The target is a DUF1330 domain-containing protein from Gammaproteobacteria. The site is a mostly helical surface where aromatic side chains lie among charged ones, many of them acidic.

Target sequence: MNKKGYLLAELTITDPSVFYEDYMTKVKPILKKFEAKFLVATDSPEVIEGERVVPRVIFLEFSSVEKAREFYYSPEYEDIIDFRFKSSSAHLYILDGLPG

Starting antibody Fv: VH: QVQLVQSGAEVKKPGASVKVSCKAFGYTFALHPMHWVRQAPGQGLEWVGWINPYNGHTRYAQKFQGRVTMTRDTSISTAYMELSRLRSDDTAVYYCARSGNGLQPYFKSWGQGTMVTVSS VL: DIQMTQSPSSVSASVGDRVTIACQASQYVSHLLNWYQQRPGKAPQLLIYAASNLQSGVPSRFSGSGSGTDFTLTINSLQPEDFATYYCQQRSKSPYTFGGGTKLEIK

All structures and binding effects here are computed, not measured, and may be mistaken. Antibody residues are marked heavy or light and numbered sequentially along each chain; unmarked residues are the target's. Each variant builds on the current lead, initially the starting design.

## Heavy 104, light 30 and 96

What do heavy Gln104Leu, light Ser30Glu and light Tyr96His do together? The original residues respectively touch Phe85, hydrogen-bond to the Lys86 backbone and hydrogen-bond to Asp82.

They are predicted to weaken binding and are dropped. No reliable pose emerges, and no single mutation can be blamed.

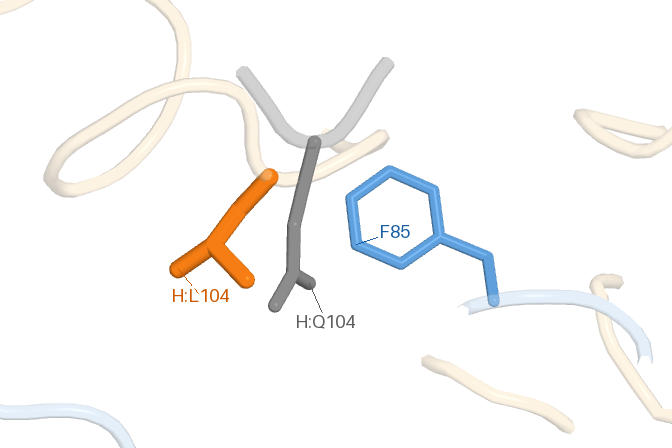
Heavy Gln104Leu beside target Phe85, with the old side chain gray, the new one orange and the target blue. Here and below, any dashes link polar atoms that lie close in one sampled model; only those that persist from model to model count as bonds in the text.

## Heavy 54

In CDR-H2, heavy Tyr54 lies against Arg69, Glu70 and Tyr73. How does heavy Tyr54Asn fare?

It is predicted to weaken binding, so tyrosine stays. The pose is uncertain, but asparagine probably cannot cover the surface the ring did.

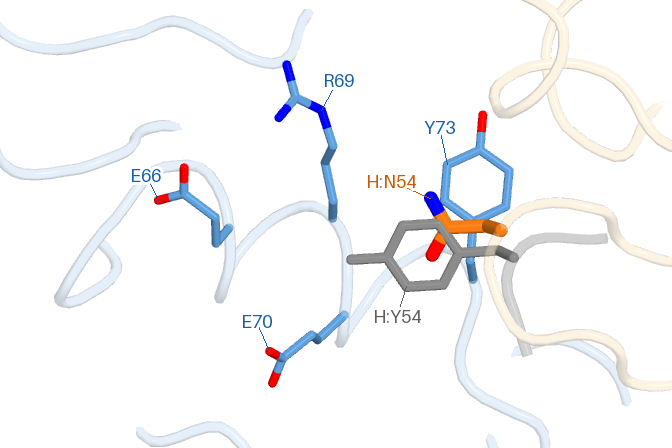
Heavy Tyr54Asn with target Glu66, Arg69, Glu70 and Tyr73.

## Heavy 31, light 94

Heavy Leu31 meets Tyr73 through its side chain and a backbone hydrogen bond, while light Ser94 grazes Asp82. What about heavy Leu31Phe with light Ser94Lys?

The pair is predicted to strengthen binding and is kept. The phenylalanine retains the backbone bond and rests on Arg69; the lysine forms salt bridges with Glu78 and Asp82. Either ring packing or charge pairing could explain the gain.

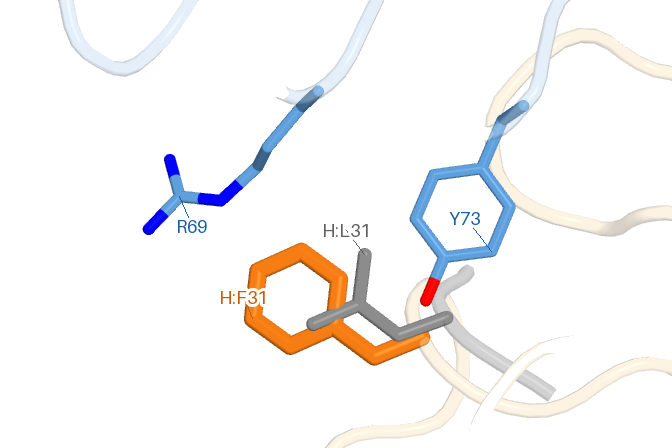
Heavy Leu31Phe with target Arg69 and Tyr73.

## Heavy 52

Heavy Asn52 touches Tyr73 and hydrogen-bonds to its backbone. What follows from heavy Asn52Ile?

Predicted binding strengthens, and this variant becomes the current lead. Isoleucine loses the bond but still touches Tyr73, while heavy His57 gains packing and a hydrogen bond with Glu78. A nonpolar neighbour may suit the target's ring better.

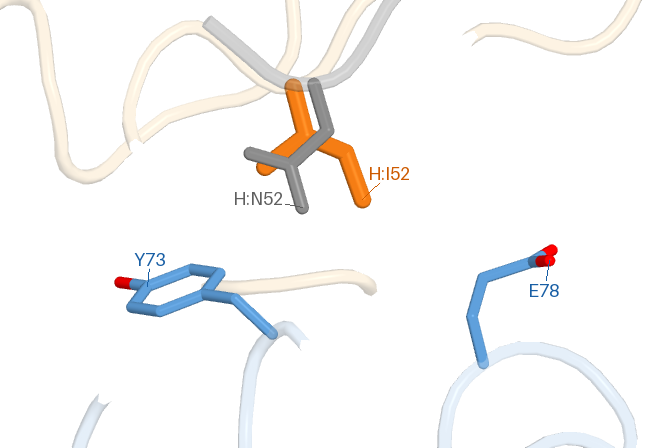
Heavy Asn52Ile with target Tyr73 and Glu78.

## Heavy 33

Heavy Pro33, in CDR-H1, makes no lasting target contact. What does heavy Pro33Ala do?

It is predicted to strengthen binding and carries forward. Alanine makes no lasting contact either, but heavy Pro105 now meets Phe85 and heavy Leu103 leaves Glu78. The effect is presumably indirect, perhaps through a freer backbone.

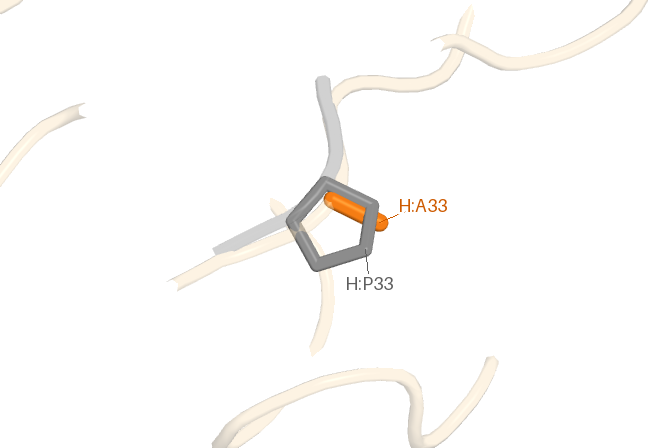
Heavy Pro33Ala, with no target residue near enough to show.

## Heavy 57 and 103

Heavy His57 touches Pro75 and hydrogen-bonds to Glu78. Heavy Leu103 nestles among Tyr72, Tyr73 and Ile81, its backbone hydrogen-bonded to Tyr72. How do heavy His57Arg and heavy Leu103Pro fare?

They are predicted to weaken binding greatly and are discarded. There is no dependable pose, though proline, which lacks an amide hydrogen and constrains the backbone, could disrupt CDR-H3.

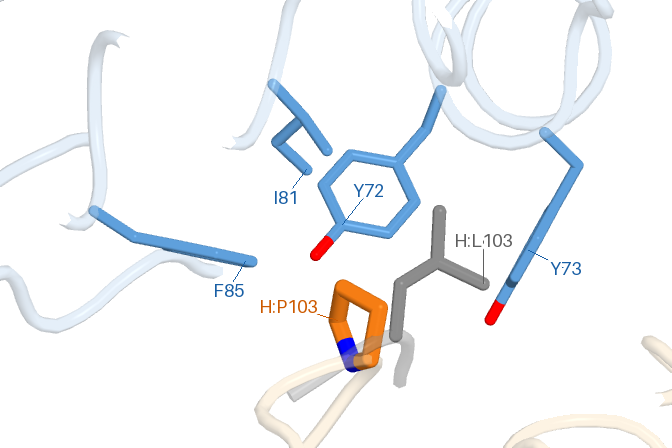
Heavy Leu103Pro with target Tyr72, Tyr73, Ile81 and Phe85.

## Heavy 55, light 30

Heavy Asn55 hydrogen-bonds to the Tyr73 backbone, and light Ser30 now only brushes Lys86. What comes of heavy Asn55Asp with light Ser30Leu?

Predicted binding weakens sharply, so neither is kept. Both new residues make only glancing contact, and heavy His57 loses Glu78. Aspartate cannot donate asparagine's hydrogen bond and may be repelled by this acidic surface, though its share is not isolated.

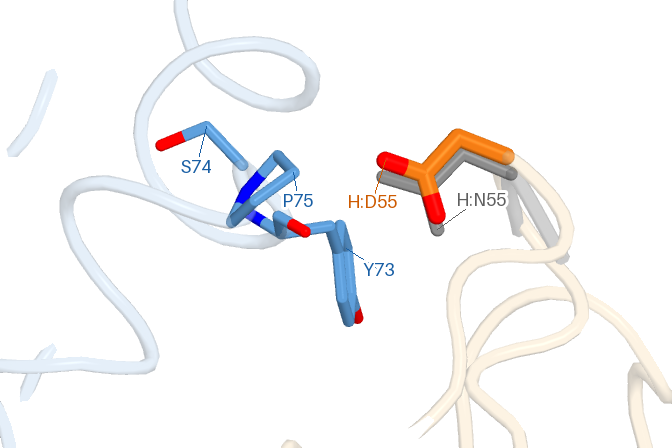
Heavy Asn55Asp with target Tyr73, Ser74 and Pro75.

## Lysine at heavy 52

With heavy Ile52 resting against Tyr73 and Glu78, what does heavy Ile52Lys bring?

It is predicted to weaken binding greatly, and isoleucine remains. No trustworthy pose results; a long, charged chain may fit poorly here despite the nearby glutamate.

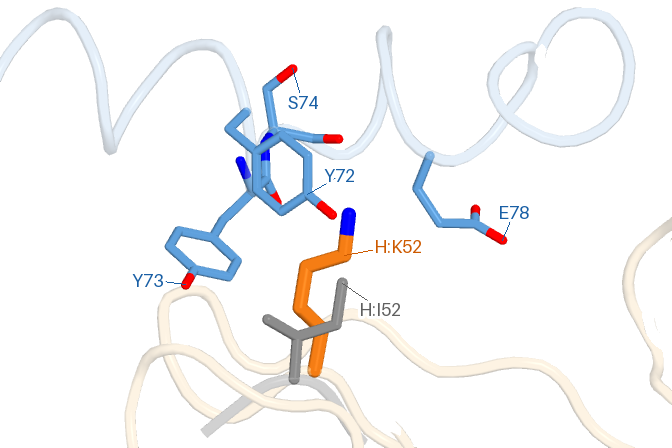
Heavy Ile52Lys, overlaid on the earlier pose, with target Tyr72, Tyr73, Ser74 and Glu78.

## Heavy 31 and 50, light 96

Heavy Phe31 contacts Arg69 and Tyr73, heavy Trp50 touches Glu78, and light Tyr96 hydrogen-bonds to Asp82. What if heavy Phe31Tyr, heavy Trp50Val and light Tyr96Asp come together?

The trio is predicted to strengthen binding and joins the current lead. Tyrosine keeps the old contacts and adds a hydrogen bond to Arg69, while valine and aspartate make no stable contact. Light Arg91 now pairs with Asp82, light Lys94 hydrogen-bonds to the Glu78 backbone, and heavy Leu103 regains Glu78. Smaller residues may let these neighbours settle, but the credit cannot be divided.

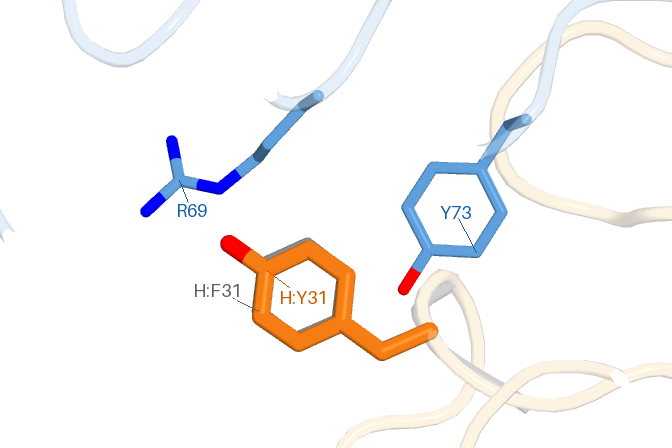
Heavy Phe31Tyr with target Arg69 and Tyr73.

## Heavy 52 and 101

Heavy Ile52 still contacts Tyr73 and Glu78, and heavy Asn101 skims Tyr72. How about heavy Ile52Arg with heavy Asn101Asp?

Binding is predicted to weaken greatly, so both are dropped. Arginine forms a salt bridge with Glu78 but leaves Tyr73, and aspartate still skims Tyr72. Heavy Tyr54 loses Glu70, while heavy His57 and heavy Leu103 lose Glu78. As with lysine, a long cation may disturb packing, although the aspartate could contribute.

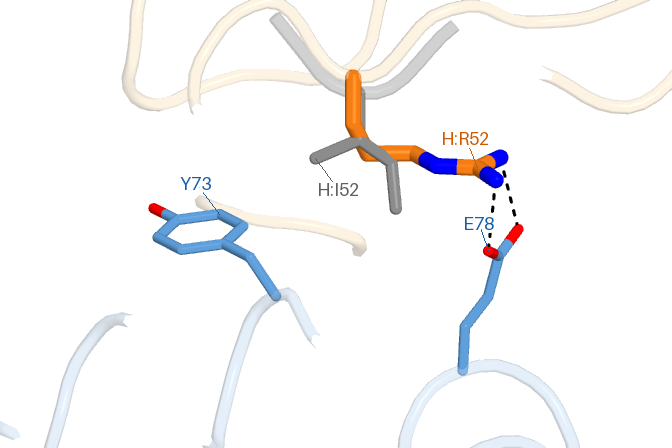
Heavy Ile52Arg with target Tyr73 and Glu78.

## Heavy 30

Heavy Ala30 has no persistent target contact. What is the effect of heavy Ala30Thr?

Predicted binding is essentially unchanged, and alanine stays. Threonine only grazes Tyr73, probably too lightly to matter.

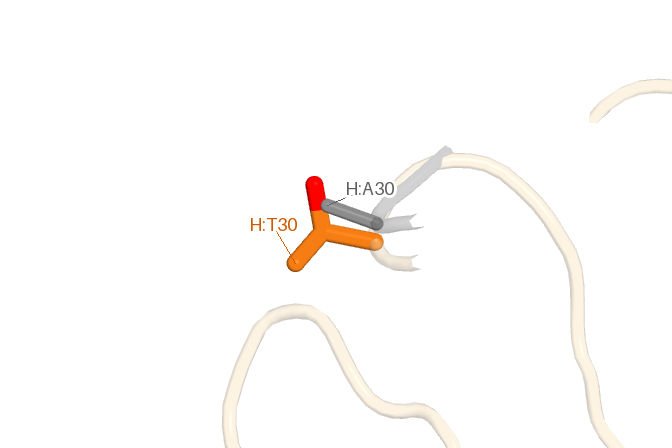
Heavy Ala30Thr, with no target residue near enough to show.

## Light 91

Light Arg91, in CDR-L3, forms a salt bridge with Asp82. What happens with light Arg91Thr?

Modelled binding holds about level, so the current lead stands. Threonine scarcely reaches Asp82 and light Lys94 loses its Glu78 bonds, but a hydrogen bond from light Ser30 to the Lys86 backbone may compensate.

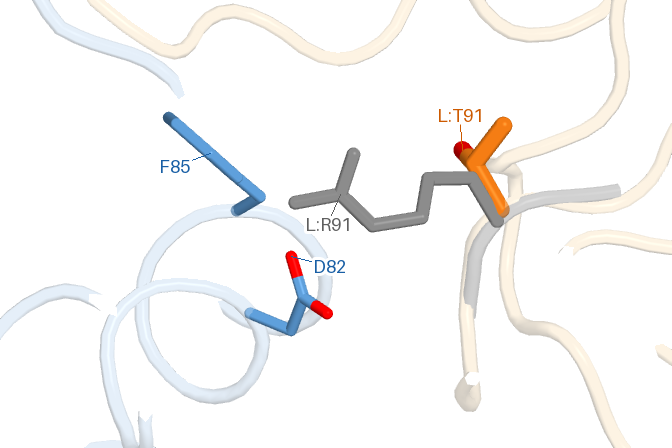
Light Arg91Thr with target Asp82 and Phe85.

## Heavy 102, light 32

Heavy Gly102 just reaches Tyr72, and light Leu32 leans on Phe85 and Lys86. What do heavy Gly102Ile and light Leu32Asn do?

They are predicted to weaken binding severely and are set aside. Without a reliable pose, crowding in CDR-H3 and lost nonpolar contact in CDR-L1 are both plausible.

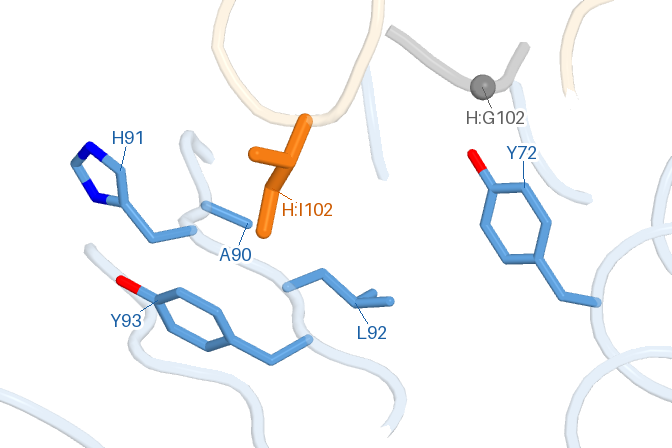
Heavy Gly102Ile, overlaid on the earlier pose, with target Tyr72, Ala90, His91, Leu92 and Tyr93.

## Heavy 103

Heavy Leu103 sits against Tyr72, Glu78 and Ile81. How does heavy Leu103Met compare?

Little change in binding is predicted, and leucine is retained. Methionine keeps those contacts and the backbone bond to Tyr72, suggesting that either hydrophobic chain fits. Elsewhere, heavy Ile52 loses Glu78 and light Ser30 bonds to the Lys86 backbone.

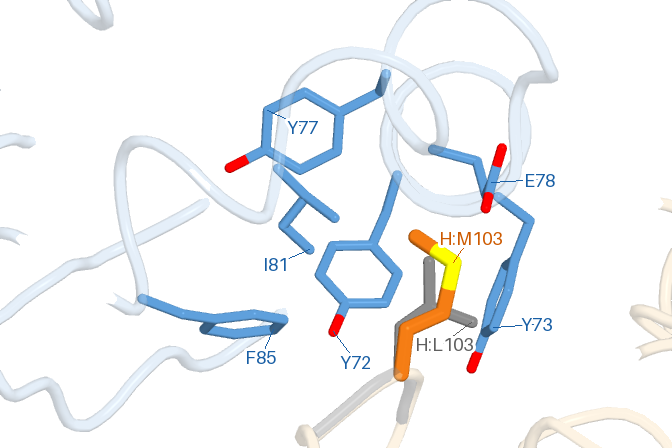
Heavy Leu103Met with target Tyr72, Tyr73, Tyr77, Glu78, Ile81 and Phe85.

## Heavy 59 and 101

Heavy Arg59 forms salt bridges with Glu78 and Asp79, while heavy Asn101 brushes Tyr72. What about heavy Arg59Gln with heavy Asn101Ile?

This variant is predicted to weaken binding and is not kept. Glutamine manages only a hydrogen bond to Asp79, isoleucine remains peripheral, and light Lys94 loses its Asp82 bridge. Reduced charge pairing is a likely cause, though neither mutation is tested alone.

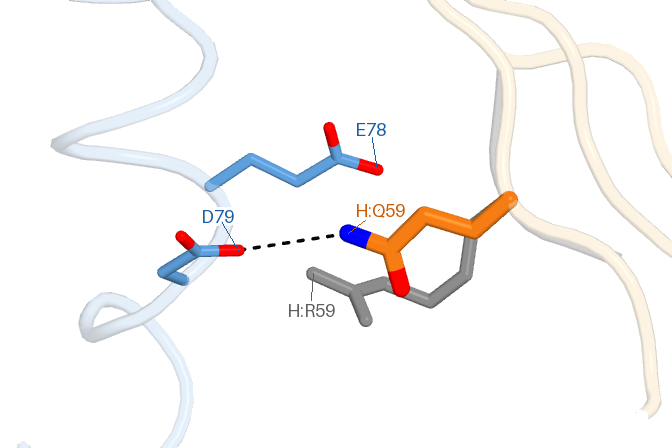
Heavy Arg59Gln with target Glu78 and Asp79.

## Light 94

Light Lys94 bridges Glu78 and Asp82 and hydrogen-bonds to the Glu78 backbone. What does light Lys94Asp do?

Predicted binding weakens, so lysine stays. Aspartate loses those bonds and puts negative charge beside Asp82, probably causing repulsion. Heavy Arg59 also loses its Asp79 bridge.

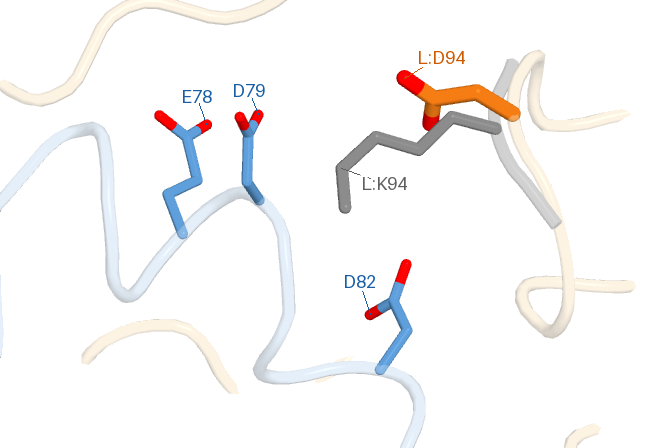
Light Lys94Asp with target Glu78, Asp79 and Asp82.

## The overall best

Which variant ranks highest? It combines heavy Leu31Tyr, Pro33Ala, Trp50Val and Asn52Ile with light Ser94Lys and Tyr96Asp. It is predicted to bind far more strongly than the start, with a confidently modelled interface.

Its sequence: VH: QVQLVQSGAEVKKPGASVKVSCKAFGYTFAYHAMHWVRQAPGQGLEWVGVIIPYNGHTRYAQKFQGRVTMTRDTSISTAYMELSRLRSDDTAVYYCARSGNGLQPYFKSWGQGTMVTVSS VL: DIQMTQSPSSVSASVGDRVTIACQASQYVSHLLNWYQQRPGKAPQLLIYAASNLQSGVPSRFSGSGSGTDFTLTINSLQPEDFATYYCQQRSKKPDTFGGGTKLEIK

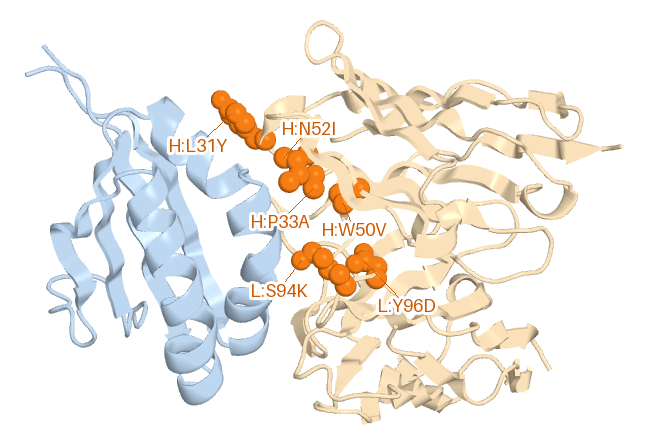
The final complex, with the target pale blue, the antibody pale orange and side chains that differ from the start as orange spheres.

What does this target want from a binder? Around Arg69, Tyr72, Tyr73 and Ile81, the predictions favor aromatic rings at heavy 31 and 54, a compact nonpolar residue at heavy 52, a neutral hydrogen-bond donor at heavy 55, and leucine or methionine at heavy 103. Facing Glu78, Asp79 and Asp82, they favor positive charge at heavy 59 and light 94, with heavy His57 packed alongside. Light Leu32 and heavy Pro105 cover Phe85, and alanine outranks proline at heavy 33.

The predictions disfavor long cations at heavy 52, asparagine at heavy 54 and an acid at light 94. On the less certain evidence of combined mutations, they also argue against aspartate at heavy 55, bulk at heavy 102, proline at heavy 103 and a polar residue at light 32.